Designing a minibinder against a bdelloid protein-tyrosine-phosphatase

The target was a protein-tyrosine-phosphatase from Bdelloidea, possibly a single domain of it.

Target sequence: MNSAAMANLNRMTFLMSISEITPQIFISGQMAATLEQVHKLGITYILNVAVESSAIVYPKHVKLEKFEISDFPTTPISNYFHTLTDKMHAHLNANKQHKVLVHCMAGISRSTTIVIAYLMRYLNLSLRDAYLLCKRHRPICFPNLGFWNQLISYEFQLKRENSVKIN

Starting binder sequence: DEVDELLEEVKEIRKELEEGYAELMAKAKSKQKKKKLKEMFDLLFENIEEIFEALEEVEDDEEIEEIKEHLKLVKKMFNYIKKVY

Predicted structure:
């Protein structure tokens, strides 16, 4: 099987799997976000960030929130960055055993964008390093061009905020 | 023989994908759903073409099993799309 064929098979495989980005942060599409997988991985909080996906019913100990975000370059996903990263941080900081799954329909653009925003804000990674971390663990991660531009702006925002506050 | 049977199965699945795509695109109400359907089906069609190419070059039973596993993933993804959309 040649390189191109292997790459295409891997893309389909990742669409059907949950990827561990850190020991506590996971990305997937909706296909992989099954009761079985959520239970197996010990996921305790699910952020569904896709307007077109339907919620799966999970056991009561799993916190579920849905945010209806479209995957178009013009979608103002940056309006969610502070709210969603705060929700993720509150849950993950409360218990080291807590785990967050951020999923959209395919686990490529919207969920990746939110996780990168979190990695930048709370783990102090550069945009480049946050993206490379996601890409290393889930090679299909690829924010759309508009989301990428919004992440660039967010990185600048965080740097300026940190410089003023560190003073 | 086994290759010929698998080839006929792959041809049938490709027809089912074409029909399913047309039906689901006609039914989709939103721009976002249409966008995601196209992306998912483009990937399914790419994988079907690779399966055809692999069948033309198949040499042993291990390669046949790899092709069968690949086709199973295509079918699983297609069935999921039909269920959700």
């Amino acid at each position: 099987m040649n390189s191109a064929a292997m790459a295409n098979l891997n893309r389909m495989t990742f669409l059907m799997s949950i990827s561990e980005i850190t020991p506590q942060i996971f990305i997937s599409g909706q296909m992989a976000a099954t009761l079985e997988q959520v239970h197996k991985l010990g996921i305790t909080y699910i952020l569904n960030v896709a307007v077109e996906s339907s919620a799966i019913v999970y056991p009561k100990h799993v916190k579920l929130e849905k945010f209806e975000i479209s995957d178009f370059p013009t979608t103002p996903i940056s309006n969610y960055f502070h709210t969603l990263t705060d929700k993720m941080h509150a849950h993950l900081n409360a218990n080291k055993q807590h785990k967050v799954l951020v999923h959209c329909m395919a686990g490529i653009s919207r969920s990746t964008t939110i996780v990168i925003a979190y990695l930048m804000r709370y783990l102090n990674l550069s945009l480049r390093d946050a993206y490379l971390l996601c890409k290393r663990h889930r090679p299909i991660c690829f924010p759309n061009l508009g989301f990428w531009n919004q992440l660039i702006s967010y990185e600048f925002q965080l740097k300026r905020e940190n410089s003023v506050k560190i003073n | 023989d086994e290759v010929d049977e698998l080839l006929e199965e792959v041809k049938e699945i490709r027809k089912e994908l074409e029909e399913g795509y047309a039906e689901l695109m006609a039914k989709a109400k939103s721009k976002q759903k249409k966008k995601k359907l196209k992306e998912m089906f483009d990937l399914l069609f790419e994988n079907i073409e690779e399966i055809f190419e692999a069948l033309e070059e198949v040499e042993d039973d291990e390669e046949i099993e790899e092709i069968k596993e690949h086709l199973k993933l295509v079918k699983k993804m297609f069935n999921y799309i039909k269920k959700v959309y």

All structures and outcomes here came from computational prediction, and no binding was measured.

Round 1 changed M to F at position 77, in the binder's third helix, where the methionine lay against the target's M12, L15 and M31. Predicted binding was much stronger, and this variant became the current lead. F77 kept those neighbors and added the target's M16, while the binder's I81 reached the target's M31. A broad, rigid ring probably filled this methionine-rich surface better than a flexible chain.

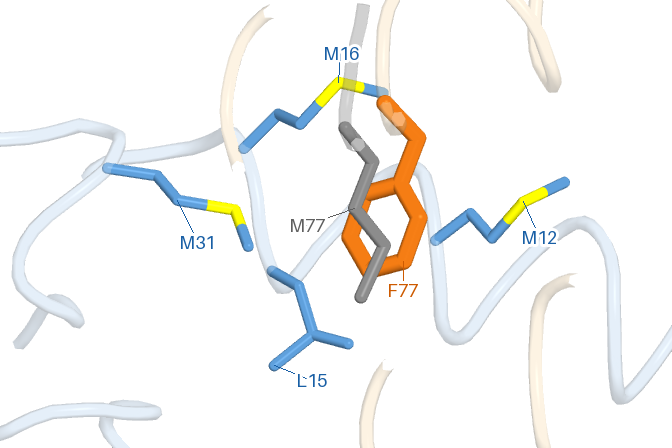
M to F at position 77 beside the target's M12, L15, M16 and M31, with the old side chain gray, the new one orange and target residues blue. Throughout, dashed lines are the polar contacts of just the one model drawn; a bond that most other predictions lack is treated as absent in the text.

Round 2 tried Q to M at position 32, in the second helix. The glutamine touched the target's V51, E52, S70 and D71 and hydrogen bonded to the D71 backbone. The design ranked far worse and was dropped. It could not be placed reliably on the target, perhaps because methionine, though similar in length, lacks the amide that made that bond.

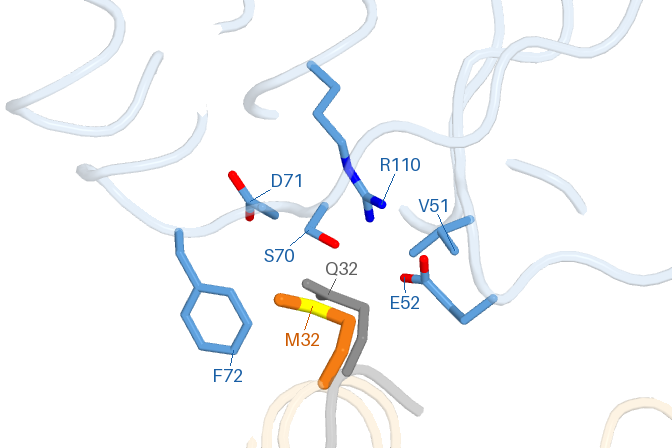
Q to M at position 32, with the target's V51, E52, S70, D71 and F72.

Round 3 combined S to N at position 30, Q to N at position 32 and N to F at position 47. The binder's loop residue S30 had grazed the target's E52, Q32 had bonded to the target's D71 backbone, and N47, in the second helix, had rested on the target's M12. The predicted effect was strongly negative, so the current lead stayed. Again no dependable binding arrangement emerged. Asparagine may be too short at 32, or phenylalanine too bulky at 47, but the mutations could not be judged separately.

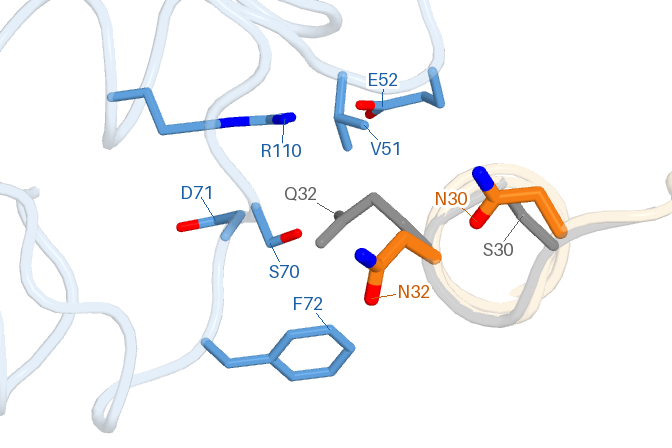
Q to N at position 32 and S to N at position 30, overlaid on the earlier design's pose near the target's E52, S70 and D71.

Round 4 made three mutations: E to S at position 50, Y to W at position 80 and Y to F at position 85. On the target, the glutamate had touched A5 and hydrogen bonded to N8, the first tyrosine had met M16 and M31, and the terminal tyrosine had met M105. The modelled interaction got much stronger, and all three entered the current lead. S50 kept the hydrogen bond with a smaller side chain, W80 spanned the target's Q30, M31 and M105, and F85 stayed on M105. The binder's Q32 also gained a hydrogen bond to the target's E52, and its E46 a salt bridge to the target's R11. Better coverage of the methionines plausibly helped, though no single mutation could be credited.

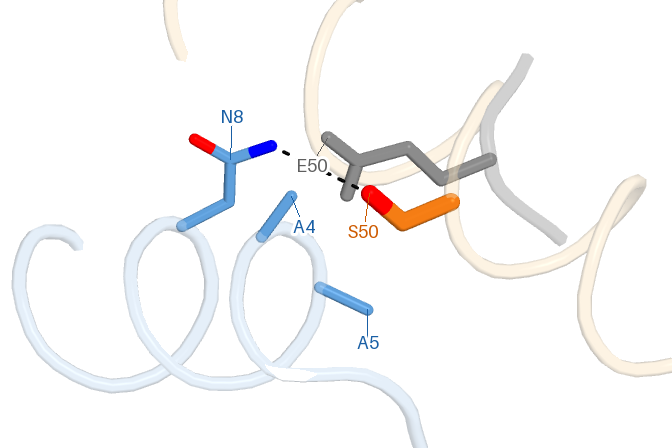
E to S at position 50, with the target's A4, A5 and N8.

Round 5 changed E to M at position 46, the second-helix residue paired with the target's R11. Predicted binding was weaker, and the glutamate was retained. M46 only brushed the target's N8, and losing the charge partner for the arginine was a possible cause.

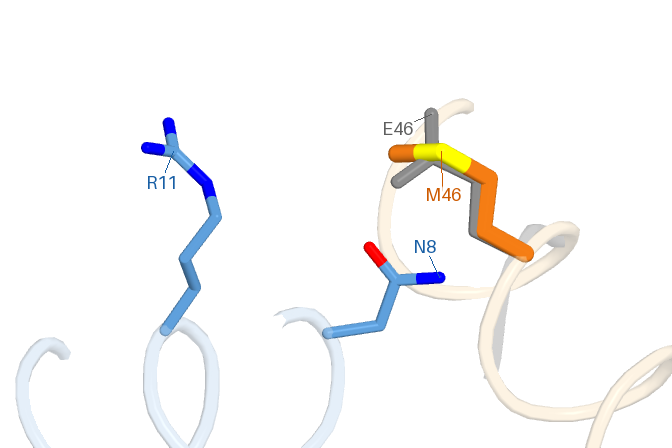
E to M at position 46, with the target's N8 and R11.

Round 6 tested V to S at position 84, near the binder's C terminus, where valine just reached the target's Q30. The ranking was essentially unchanged, as was the current lead. S84 made no lasting contact, suggesting a peripheral position. The binder's E46 also lost its salt bridge without evident cost, so that bridge may not fully explain round 5.

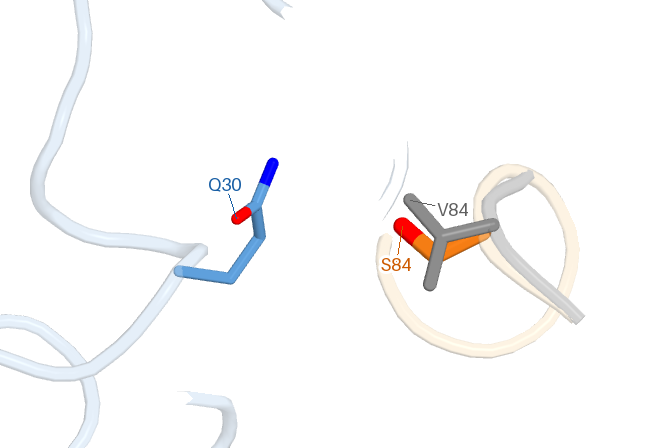
V to S at position 84, with the target's Q30.

In round 7 the mutation was L to K at position 73, a third-helix site next to the target's M16. The predicted effect was neutral, and the leucine stayed. K73 still touched M16, presumably through the nonpolar stem of its side chain.

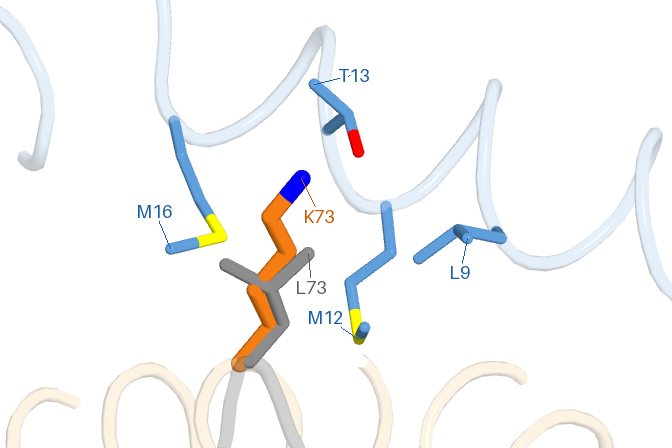
L to K at position 73, with the target's L9, M12, T13 and M16.

Round 8 changed N to H at position 47. The asparagine sat against the target's N8 and M12 and hydrogen bonded to the backbone of N8 and L9. The mutation was predicted to destabilize the complex greatly and was rejected. H47 kept the bond to N8 but not to L9, and the binder's L43 and V74 came away from the target's M12. The ring apparently could not match the amide's fit and disturbed the surrounding packing.

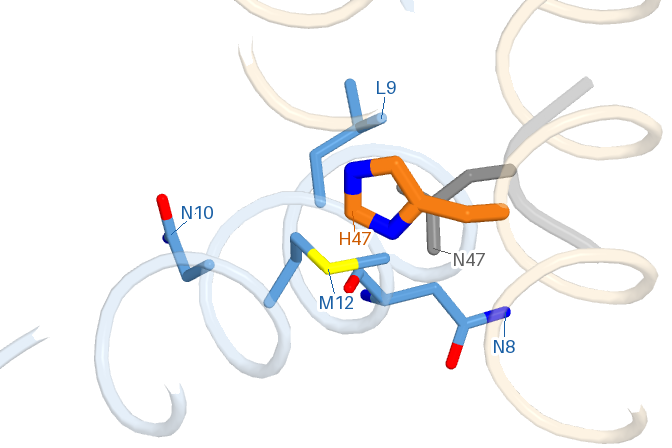
N to H at position 47, with the target's N8, L9, N10 and M12.

Round 9 tried M to F at position 40, where the second helix met the target's M105. The modelled interaction got stronger, making this the current lead. F40 contacted the target's L15 and A106 as well as M105. The ring seemed to bridge nonpolar residues of a target helix and a neighboring loop.

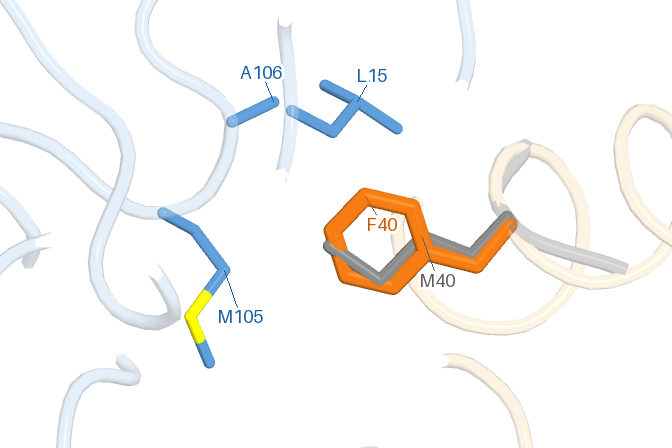
M to F at position 40, with the target's L15, M105 and A106.

Round 10 brought together L to Y at position 43, S to V at position 50 and W to M at position 80. On the target, the leucine had lain against R11, M12 and L15, the serine had bonded to N8, and the tryptophan had covered Q30, M31 and M105. This design ranked worse and was set aside. Y43 hydrogen bonded to R11 but left M12, V50 could not bond to N8, and M80 traded Q30 and M105 for M16. The binder's N47 also lost its bonds to the target backbone. Any of these losses could have contributed.

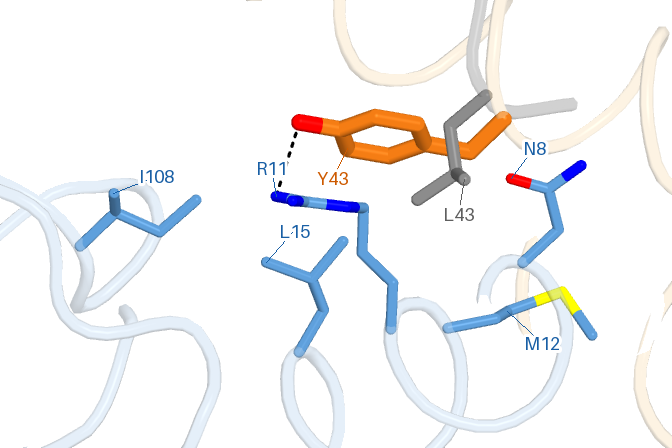
L to Y at position 43, with the target's N8, R11, M12, L15 and I108.

Round 11 introduced K to W at position 33, N to S at position 47 and L to P at position 73. The lysine had skimmed the target's E52, the asparagine had bonded to the target's N8 and L9, and the leucine had touched the target's M16. Predicted binding was far weaker, and none was kept. W33 reached the target's M105, but S47 and P73 made only faint contact, and the binder's Q32 lost the target's V51 and E52. Weakened hydrogen bonding and a proline within a helix were both plausible causes.

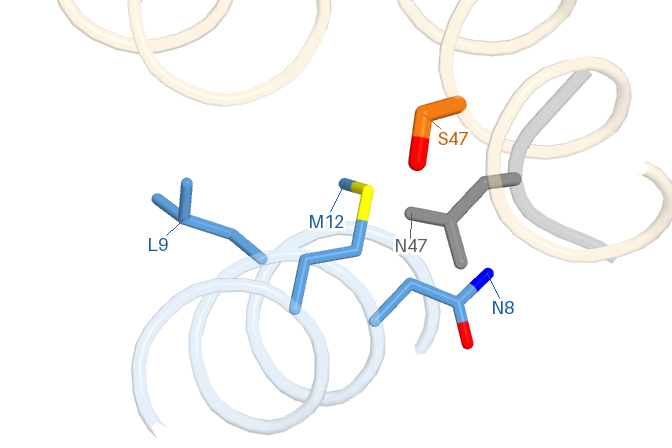
N to S at position 47, with the target's N8, L9 and M12.

Round 12 returned to L to K at position 73, beside the target's M16, now in a binder carrying F40. The design ranked about level with the current lead and did not replace it. K73 held M16 and hydrogen bonded to the target's T13, while the binder's F77 lost M16. The gain and loss may have offset each other.

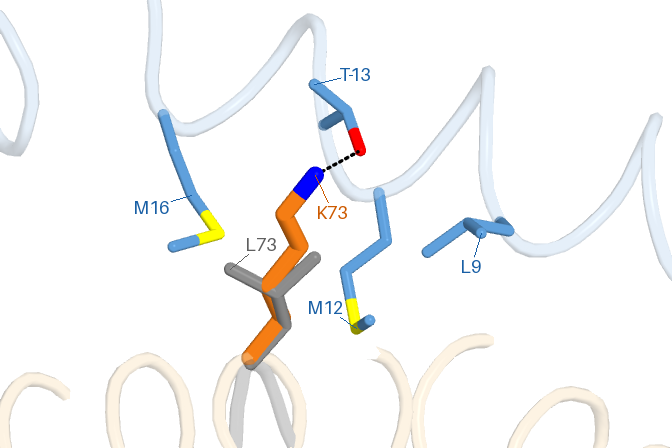
L to K at position 73 in the F40 design, with the target's L9, M12, T13 and M16.

Round 13 changed H to W at position 70, a third-helix residue touching the target's L9. Predicted binding hardly moved, and the histidine remained. W70 also reached the target's M1 and A5, but contact with this possibly mobile N-terminal end seemed to be worth little.

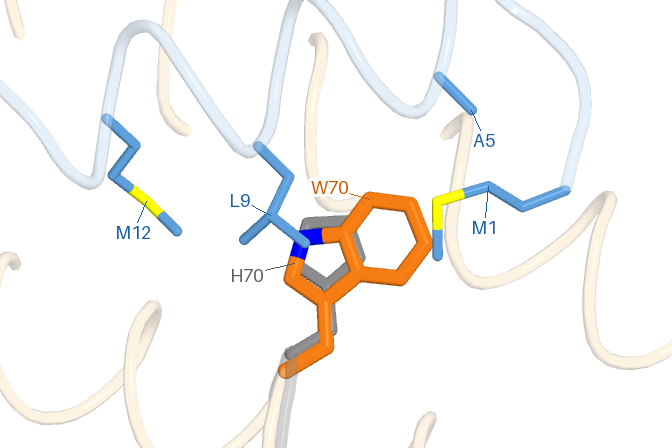
H to W at position 70, with the target's M1, A5, L9 and M12.

Round 14 tested F to Y at position 77, amid the target's M12, L15, M16 and M31. The predicted effect was negative, so phenylalanine was kept. Y77 had the same neighbors, though the binder's F40 lost the target's L15. The added hydroxyl was probably costly to bury in so nonpolar a site.

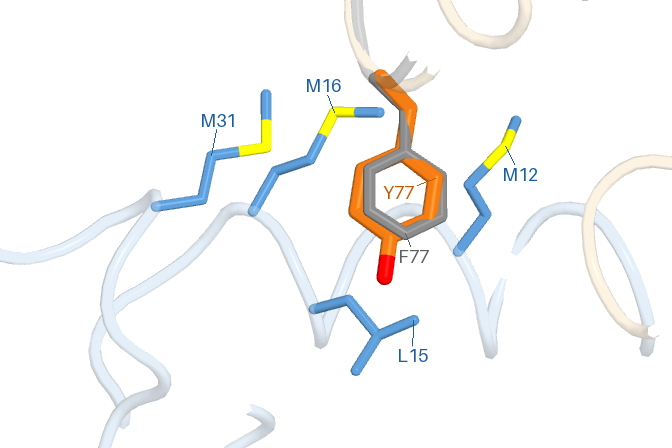
F to Y at position 77, with the target's M12, L15, M16 and M31.

Round 15 combined L to F at position 43, V to F at position 84 and F to L at position 85. The old residues had met the target at R11, M12 and L15, marginally at Q30, and at M105, respectively. The modelled interaction was about as strong as before, and the current lead stood. F43 added the target's N8, F84 grazed its S54, and L85 kept M105. Elsewhere, the binder's K36 lost its salt bridge to the target's D71, and its N47 the bond to N8, so opposing effects may have cancelled.

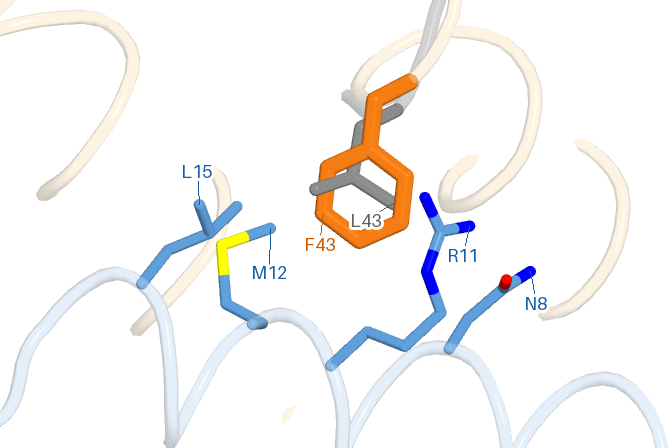
L to F at position 43, with the target's N8, R11, M12 and L15.

Round 16 tried V to A at position 84, on the fringe of the target's Q30. The ranking showed no real change, and valine stayed. A84 only skimmed the target's M105, again suggesting that this position contributed little.

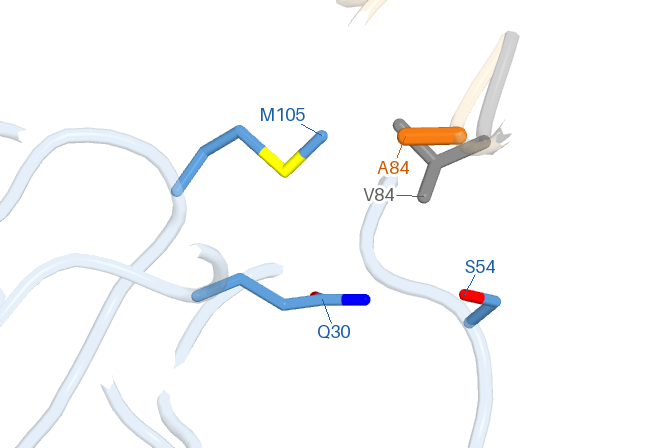
V to A at position 84, with the target's Q30, S54 and M105.

Round 17 changed Q to K at position 32. The glutamine nestled among the target's V51, E52, S70, D71 and F72, hydrogen bonding to E52 and the D71 backbone. The modelled interaction got far weaker, and the mutation was discarded. K32 bonded to the target's S70 but lost both E52 and D71, despite their opposite charge. The site appeared to need glutamine's particular reach and hydrogen bonding geometry.

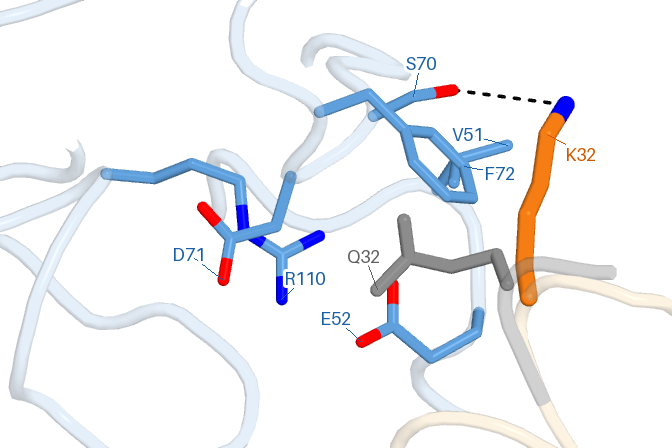
Q to K at position 32, with the target's V51, E52, S70, D71 and F72.

The best design was the one from round 9, carrying F40, S50, F77, W80 and F85. It ranked far better than the start, and its interface was predicted with confidence.

Final binder sequence: DEVDELLEEVKEIRKELEEGYAELMAKAKSKQKKKKLKEFFDLLFENIESIFEALEEVEDDEEIEEIKEHLKLVKKFFNWIKKVF

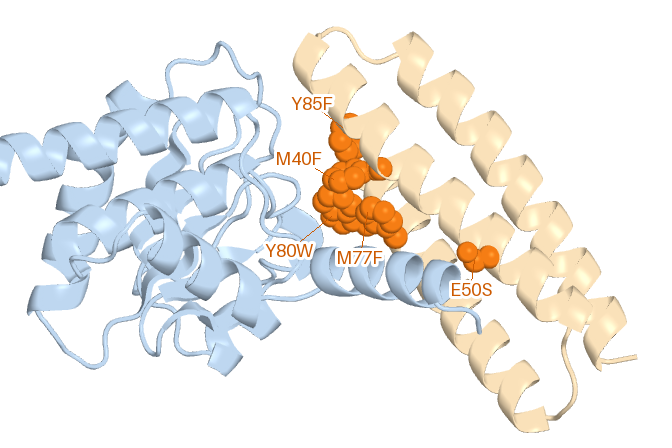
The final complex, with the target pale blue, the binder pale orange and side chains that differ from the start as orange spheres.

The predictions favored aromatic coverage of the target's nonpolar surface at M12, L15, M16, M31 and M105. Phenylalanine at binder positions 77 and 40 had the clearest support, and a hydroxyl at 77 was disfavored. The binder's S50, W80 and F85 were supported only as a group.

The predictions also favored keeping the binder's Q32, bonded to the target's E52 and D71, and its N47, bonded to the target backbone at N8 and L9. Every design that replaced either ranked far worse, although some carried other mutations. Glutamate was preferred over methionine at binder position 46, opposite the target's R11. Binder positions 70, 73 and 84 tolerated the single substitutions tried but gained nothing from them, while proline at 73 remained suspect. Overall, the modelled target preferred nonpolar rings on its methionine-rich patch, flanked by precisely fitted amides.